A helical minibinder against D-ribose pyranase

The target is D-ribose pyranase from Lachnospiraceae, with this sequence: MITTKCVNAKIIGALAKCGHGDKVLIGSGNFPLDTQSNPEAEKVYVNLSGGVPTATQVLEAVLGMVHAEAAAVICPPQIKETPEVFADFRRCLGDVELTRCGRDEFYELCRESGVRLAIESADLRPFSNILLTVGVVREA

The starting design is a 90-residue minibinder: SSGDISPEELERLKERYRERMREAIRRLREHGGPRALALAERMQRYLNQFESIAEEIDGDEESVDFLVEYAHSALSFYEVELARIRRLEQ

Co-folded model of the target and the binder:
């Protein structure tokens, strides 16, 4: 087994092809991945059983492989109370910009041609979906 | 807009999902054991968030859809996790 943060061959292969501004979707177990993501995106179903893996676990693996410059979640901007899972996403993202948008807008973003990879988790926590924008690797 | 609901319909919707979430919590507390009680605590946090969301929205379609999807996700989580707990107790 390889010792990288992510060991899933399909995820690694798709991430290796992502450039600046390309997007990676991580869906909950209930997210309609096939109908609400770019048809040309690599689809990877890592859902095994309820809660295995969580979207947080998938996010940690992906962020161990690529830098994200932005992220988006489903939460209408007029609603101030946010799903508890967003605290997990915030923790993983550090200071990366996290944008909230309505469900229809989120689906439109997920269907854009720049979405190169869509991963379905088995997370059942409310609104455990996140769309990442791949950033730039810079010299220290 | 065409998807908006009346204040009265919104209150019935809130009460329907509130009661379903309360029933889930009640069943977990009756089930007992450390795993079911821990799940009841998580479900109580989800109910508290549901109430906070419900308090701040009106009958517009986008906000109502968000609240309903929140409740459905929480109840789905409860069903799956309870089934897992039962398997582990065998």
């Amino acid at each position: 087994m390889i010792t990288t943060k992510c060991v899933n061959a399909k995820i690694i292969g798709a991430l290796a092809k992502c450039g600046h501004g390309d997007k990676v979707l991580i869906g909950s177990g209930n997210f309609p991945l096939d109908t609400q993501s770019n048809p040309e995106a690599e689809k990877v179903y890592v859902n095994l059983s309820g809660g295995v893996p969580t979207a947080t676990q998938v996010l940690e693996a992906v962020l161990g492989m690529v830098h994200a410059e932005a992220a988006a979640v489903i939460c209408p901007p007029q609603i101030k109370e946010t799903p508890e899972v967003f605290a997990d996403f915030r923790r993983c993202l550090g200071d990366v910009e996290l944008t909230r948008c309505g469900r229809d807008e989120f689906y439109e973003l997920c269907r854009e041609s720049g979405v190169r990879l869509a991963i379905e988790s088995a997370d059942l926590r409310p609104f455990s979906n996140i769309l990442l924008t791949v950033g730039v690797v810079r010299e220290a | 807009s065409s998807g908006d609901i009346s204040p009265e319909e919104l209150e019935r919707l809130k009460e329907r999902y509130r009661e379903r979430m309360r029933e889930a919590i009640r069943r977990l507390r009756e089930h007992g054991g450390p795993r079911a009680l821990a799940l009841a605590e998580r479900m109580q946090r989800y109910l508290n968030q549901f109430e906070s969301i419900a308090e701040e929205i009106d009958g517009d379609e986008e906000s109502v859809d968000f609240l309903v999807e929140y409740a459905h996700s929480a109840l789905s989580f409860y069903e799956v996790e309870l089934a897992r707990i039962r398997r582990l107790e065998q």

The structures and binding effects described here, however plausible, are computed and have not been measured.

The binder meets the target with its second and third helices. On the second, Gln49, Ser52, Ile53 and Glu56 follow a target loop running from Pro76 to Pro83, while Arg45 forms a salt bridge with the target's Glu84. On the third, Phe66, Tyr70, Ser73, Phe77 and Val80 cover a largely nonpolar surface that includes the target's Leu124, Pro126 and Phe127, and Glu69 pairs with its Arg103. Each design below edits the template, meaning the best binder so far, and is compared with it. Edits come in pairs, so an outcome belongs to both.

The first design combines I57L and E62K and is predicted to diminish binding. The binder's Ile57, in the loop between the two helices, packs on the target's Ile79, but leucine finds no steady contact. Glu62, on the third helix, lies against the target's Pro76 and hydrogen bonds to Gln78, whereas lysine pairs with Asp104. The new salt bridge apparently does not make up for the weaker hold on the target loop.

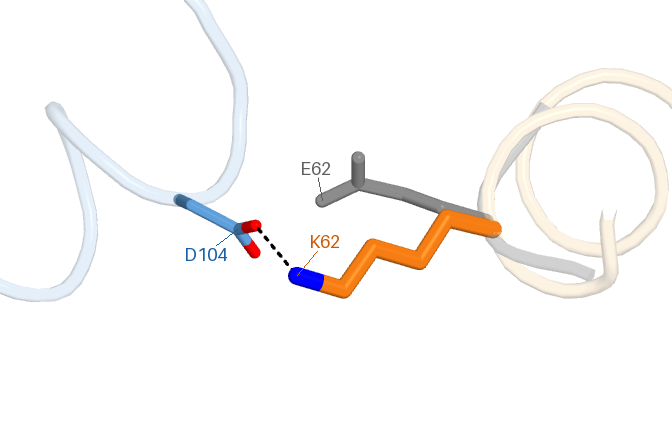
E62K beside the target's Asp104, with the old binder laid onto the new pose; in close-ups the old side chain is gray, the new one orange and target residues blue. Here and below, any dashes link polar atoms that lie close in one sampled model; the description keeps to bonds found in a majority of the models.

With S52G and F66K, predicted binding diminishes sharply, and the binder cannot be placed with confidence. In the template, Ser52 touches the target's Glu81, and Phe66 lies among its Cys75, Pro76, Ile79, Pro83 and Phe127. Lysine would bring a charge into that nonpolar patch, and glycine tends to loosen a helix.

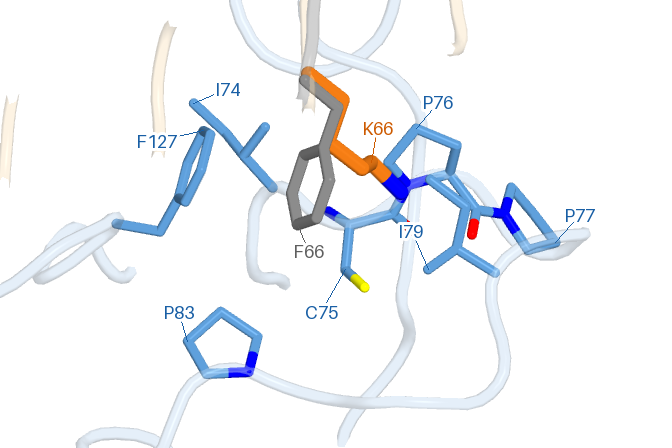
F66K laid onto the earlier pose, among target residues including Pro76, Ile79, Pro83 and Phe127.

E62L and S63N, neighbors on the third helix, are predicted to diminish binding. Both original side chains hydrogen bond to the target's Gln78. In a shifted pose, Leu62 only grazes the target's Gln36, Arg103 and Asp104, and Asn63 bonds to Arg103. The binder's Gln49 also loses its bonds to Glu81 and Thr82, so polar ties to the target loop may be the cost.

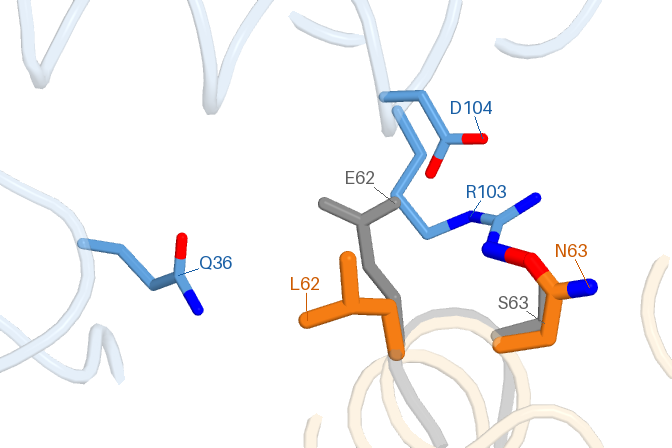
E62L and S63N near the target's Gln36, Arg103 and Asp104, with the old binder laid onto the new pose.

Pairing E62M with E69H greatly diminishes predicted binding and leaves no reliable pose. Methionine cannot replace the hydrogen bond from the binder's Glu62 to the target's Gln78. Histidine lacks the negative charge with which Glu69, farther along that helix, pairs with the target's Arg103. Either loss could contribute.

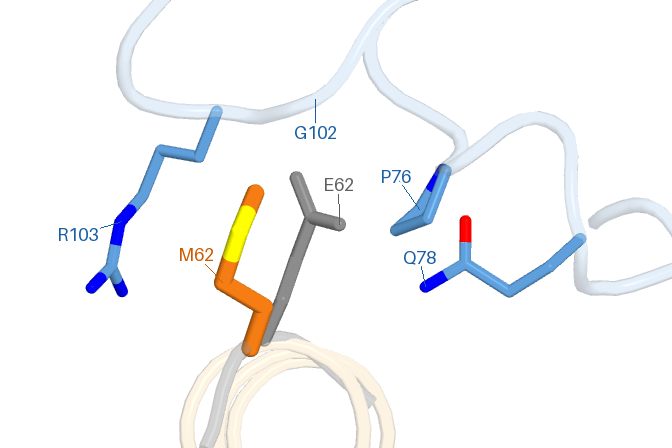
E62M laid onto the earlier pose, near the target's Pro76, Gln78 and Arg103.

A74D and V80A, both on the third helix, are predicted to diminish binding severely. No dependable pose emerges. The binder's Ala74 just brushes the target's Pro126, so aspartate would set a charge near a nonpolar ring. Val80 packs on the target's Leu124, and alanine would offer it less surface.

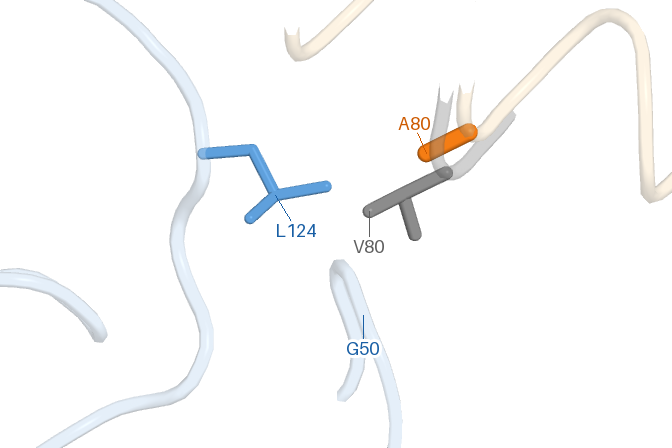
V80A beside the target's Gly50 and Leu124.

S52D and E56G, a turn apart on the second helix, are predicted to boost binding. Previously the binder's Glu56 packed on the target's Ile79 and Lys80 and bonded to the loop backbone, while Ser52 only touched Glu81. Now Gly56 has no steady contact, and Asp52 takes over: it packs on Ile79 and Lys80, hydrogen bonds to the Lys80 backbone and forms a salt bridge with its side chain. A short acid seems well placed to use both parts of that lysine.

The pose shifts too. The binder's Arg42 replaces Arg45 as the salt-bridge partner of the target's Glu84, and Tyr46 gains a hydrogen bond and packing there. This design becomes the template.

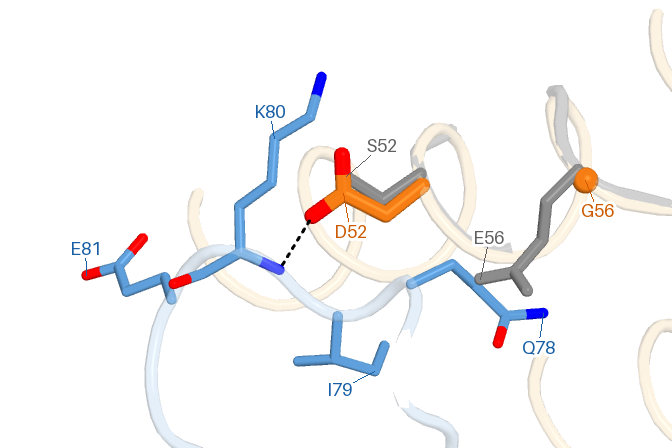
S52D and E56G along the target loop from Gln78 to Glu81, with the old binder laid onto the new pose.

The next design, D52V with S73N, is predicted to diminish binding greatly. Valine can make neither of Asp52's polar links to the target's Lys80 and rests on Glu81 as the pose moves. On the third helix, Ser73 hydrogen bonds to the backbone of the target's Leu124, but the larger asparagine only packs on Pro126. Polar anchors thus disappear from both helices.

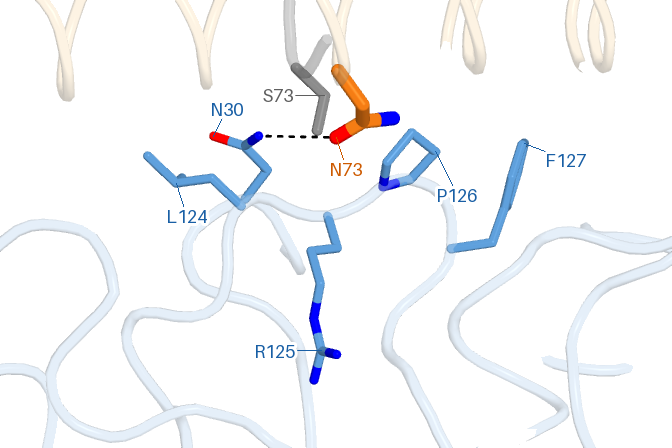
S73N near the target's Asn30, Leu124, Arg125, Pro126 and Phe127.

D52N and F77R also bring a large drop in predicted binding. Asparagine has nearly the shape of aspartate, yet it too leaves the target's Lys80 for Glu81, which suggests that the charge matters. The binder's Phe77 packs on the target's Leu124 and Arg125. Arginine keeps only Leu124 in the shifted pose, perhaps because it is repelled by the like charge of Arg125.

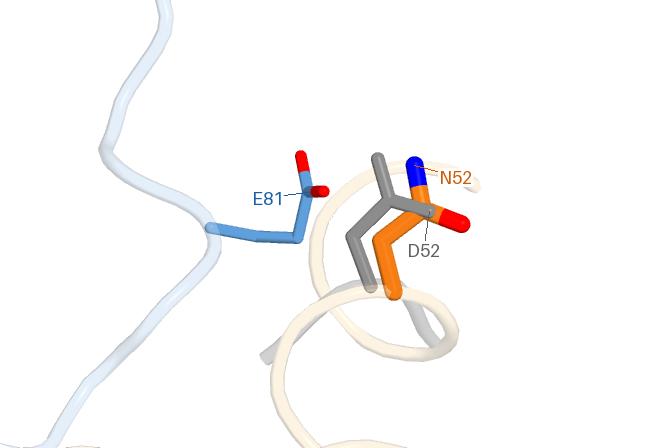
D52N beside the target's Glu81, with the old binder laid onto the new pose.

Together, Y46R and F77D are predicted to diminish binding. The binder's Tyr46 hydrogen bonds to the target's Glu84 and packs on both it and Pro126. Arginine, although able in principle to pair with glutamate, keeps only Pro126 as the pose shifts. Asp77 touches Leu124 but loses Arg125 despite their opposite charges, so that contact probably depends more on the phenylalanine ring's broad surface than on charge.

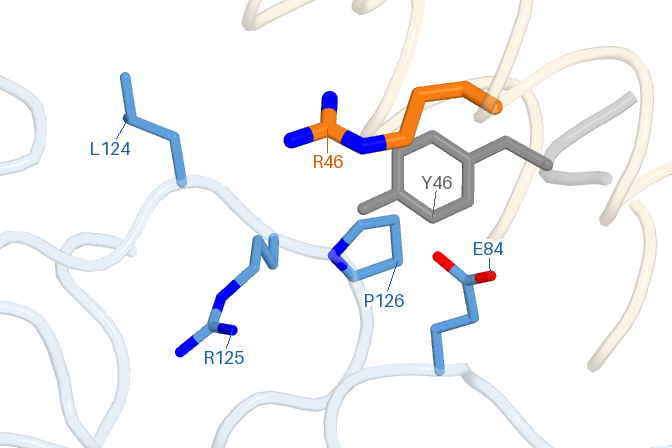
Y46R near the target's Glu84, Leu124, Arg125 and Pro126.

When Y46R is combined with D52S, predicted binding diminishes steeply. Arg46 now scarcely reaches the target's Arg125 and Pro126, and Ser52 lies on Glu81 with no link to Lys80. The binder moves, and its Arg42 loses the salt bridge to Glu84. The second helix appears to have lost its grip at both ends of the target loop.

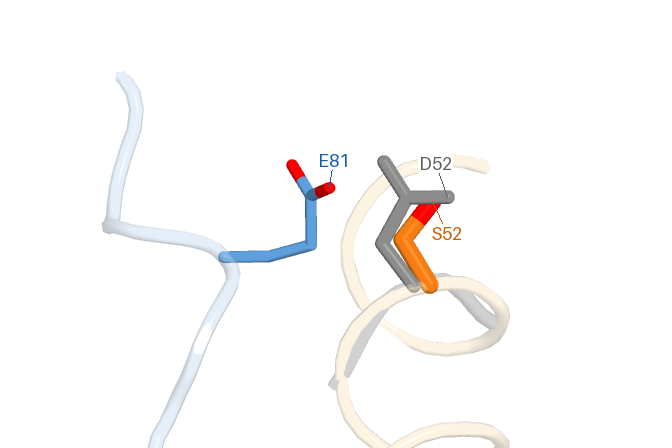
D52S beside the target's Glu81, with the old binder laid onto the new pose.

I53L with V80R is predicted to diminish binding. On the second helix, leucine keeps Ile53's contact with the target's Ile79 and adds Pro76. On the third, arginine keeps Val80's packing on the target's Gly50 and Leu124 and adds a hydrogen bond to the Gly50 backbone. These gains do not explain the result.

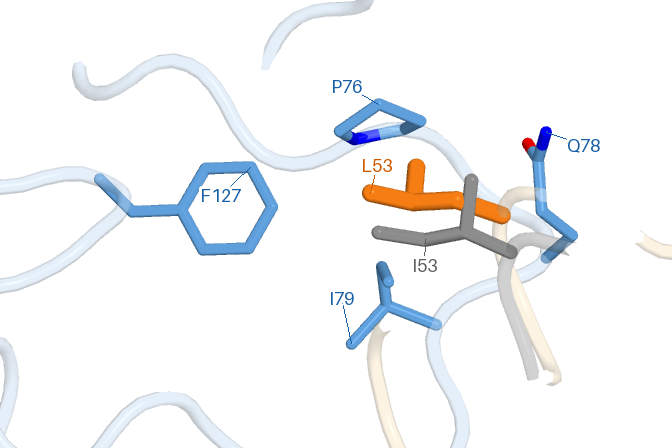
I53L near the target's Pro76, Gln78, Ile79 and Phe127.

The combination of I53Y and F66A is predicted to boost binding. In the template, Ile53 touches only the target's Ile79, while Phe66 covers Pro76, Arg103 and Phe127 from the neighboring helix. Tyr53 now spreads across Pro76, Gln78, Ile79 and Phe127, and Ala66 retains just Arg103. The patch is still covered by an aromatic ring, but one supplied by the second helix. Alanine plausibly makes room for it, although neither edit is tested alone. Both edits pass into the template.

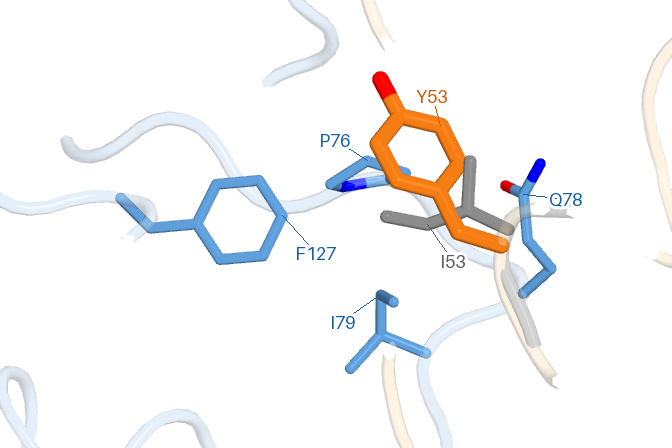
I53Y among the target's Pro76, Gln78, Ile79 and Phe127.

For Q49E and F77H, the prediction is greatly diminished binding, with no trustworthy pose. The binder's Gln49 packs on the target's Ile79 and hydrogen bonds to the Glu81 backbone. Glutamate cannot donate such a bond and would add negative charge near Glu81 and Glu84. Histidine would give the target's Leu124 and Arg125 a smaller, more polar ring than Phe77 does.

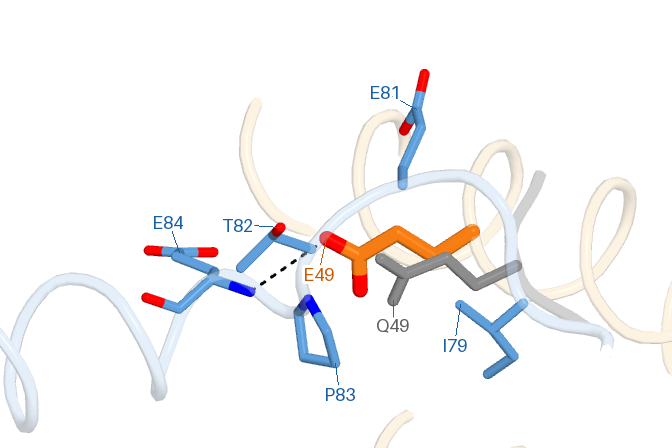
Q49E near the target's Ile79, Glu81, Thr82, Pro83 and Glu84.

R42H and V80T are predicted to diminish binding by a wide margin. Histidine trades Arg42's salt bridge with the target's Glu84 for a hydrogen bond and packing. The binder's Arg45 picks up a salt bridge there, but Tyr46 loses its hold on Glu84. Thr80 keeps the target's Leu124 and loses Gly50. The rearrangement around Glu84 may be part of the cost.

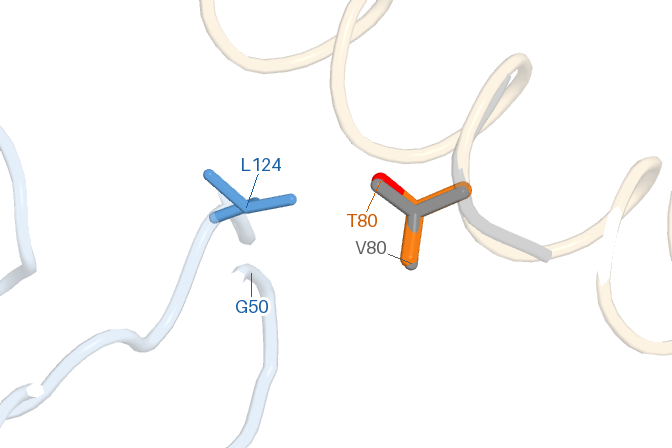
V80T beside the target's Gly50 and Leu124.

Predicted binding falls far with R42Q and Q49F. Gln42 hardly reaches the target's Glu84. Phe49 packs widely, on the target's Cys75, Ile79, Glu81, Thr82, Pro83 and Phe127, but gives up glutamine's backbone hydrogen bond. The binder's Tyr46 also lets go of Glu84, and Asp52 loses its salt bridge to Lys80. The extra packing seems a poor exchange for these polar links.

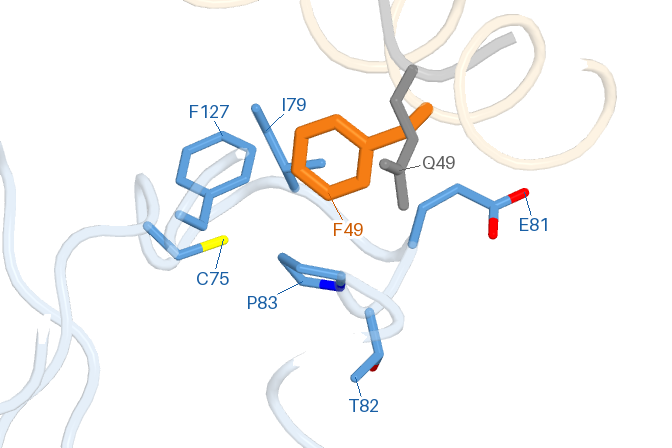
Q49F among the target's Cys75, Ile79, Glu81, Thr82, Pro83 and Phe127.

Y46I alongside F77D is predicted to diminish binding heavily, and the binder's placement becomes uncertain. Isoleucine has no hydroxyl to offer the target's Glu84, and aspartate puts a small charged group where a ring covered Leu124 and Arg125. The design removes an aromatic contact from each helix.

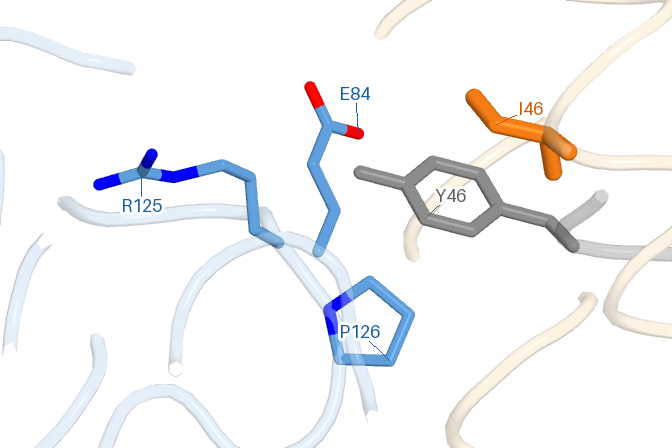
Y46I near the target's Glu84, Arg125 and Pro126.

A design carrying R42N and A66Q shows much diminished predicted binding. The short, neutral Asn42 makes only glancing contact with the target's Glu84, and the binder's Tyr46 stops packing there. Gln66 touches the target's Arg103 as alanine does, but Tyr53 loses the target's Phe127. With tyrosine at 53, a larger side chain at 66 may crowd the ring.

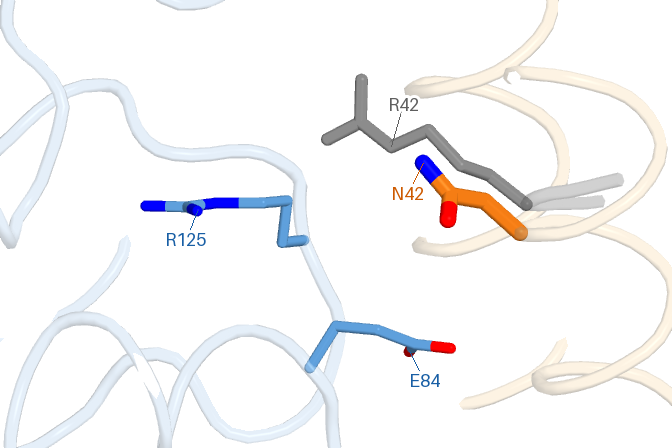
R42N near the target's Glu84 and Arg125.

Y53V and V80T diminish binding in the prediction. Val53 reaches only the target's Ile79, giving up Pro76, Gln78 and Phe127, and Ala66 is too small to cover them. Thr80 preserves valine's contacts with the target's Gly50 and Leu124 here, so the missing ring is the likelier cause, though this is not isolated.

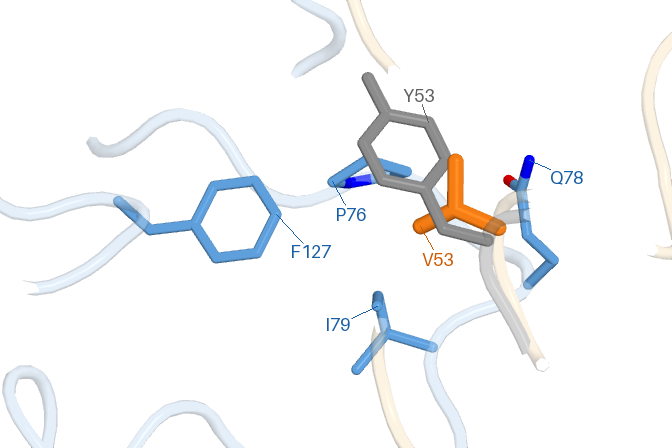
Y53V near the target's Pro76, Gln78, Ile79 and Phe127.

D52L with A66D is predicted to diminish binding drastically, and no convincing pose is found. Leucine cannot reproduce Asp52's salt bridge or hydrogen bond with the target's Lys80. Asp66 might have paired with the target's Arg103, but it would also put a charge near the nonpolar patch under the binder's Tyr53.

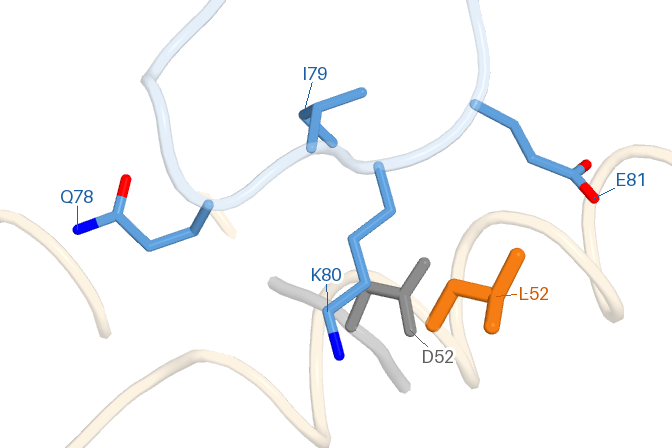
D52L near the target's Gln78, Ile79, Lys80 and Glu81.

The best design overall carries S52D, E56G, I53Y and F66A. It is predicted to bind better than the starting design, and its interface is modelled with confidence. Its sequence is: SSGDISPEELERLKERYRERMREAIRRLREHGGPRALALAERMQRYLNQFEDYAEGIDGDEESVDALVEYAHSALSFYEVELARIRRLEQ

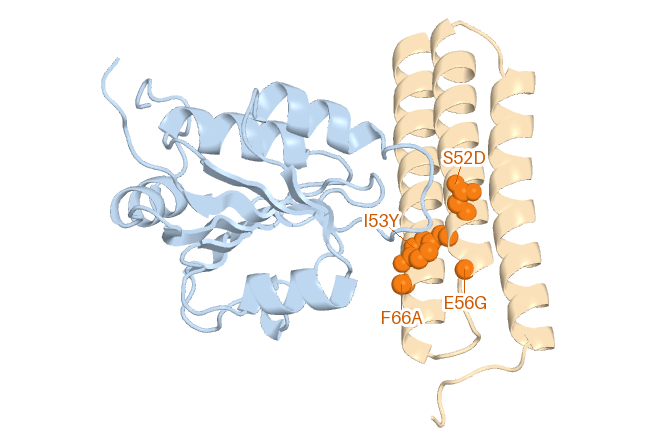
The whole final complex, with the target pale blue, the binder pale orange and the side chains that differ from the start as orange spheres.

Along the binder's second helix, the predictions favor precise polar contacts with the target loop and the helix that follows it. Aspartate at 52, introduced with glycine at 56, engages the target's Lys80. Glutamine at 49 bonds to the Glu81 backbone, and arginine at 42 and tyrosine at 46 share Glu84. The target's Pro76, Ile79 and Phe127 call for an aromatic cover, best supplied here by tyrosine at 53 with alanine at 66. On the third helix, the favored arrangement keeps Glu69 paired with the target's Arg103, Tyr70 on Pro126 and Phe127, Ser73 bonded to the Leu124 backbone, and Phe77 and Val80 packed around Leu124.

With the caution that every edit is judged in a pair, the predictions argue against neutral replacements for the binder's Arg42 or Asp52, charged or larger polar side chains at 66, and loss of the rings at 46, 53 or 77. They also give no reason to add packing at the expense of the salt bridges and backbone hydrogen bonds that hold the second helix in place.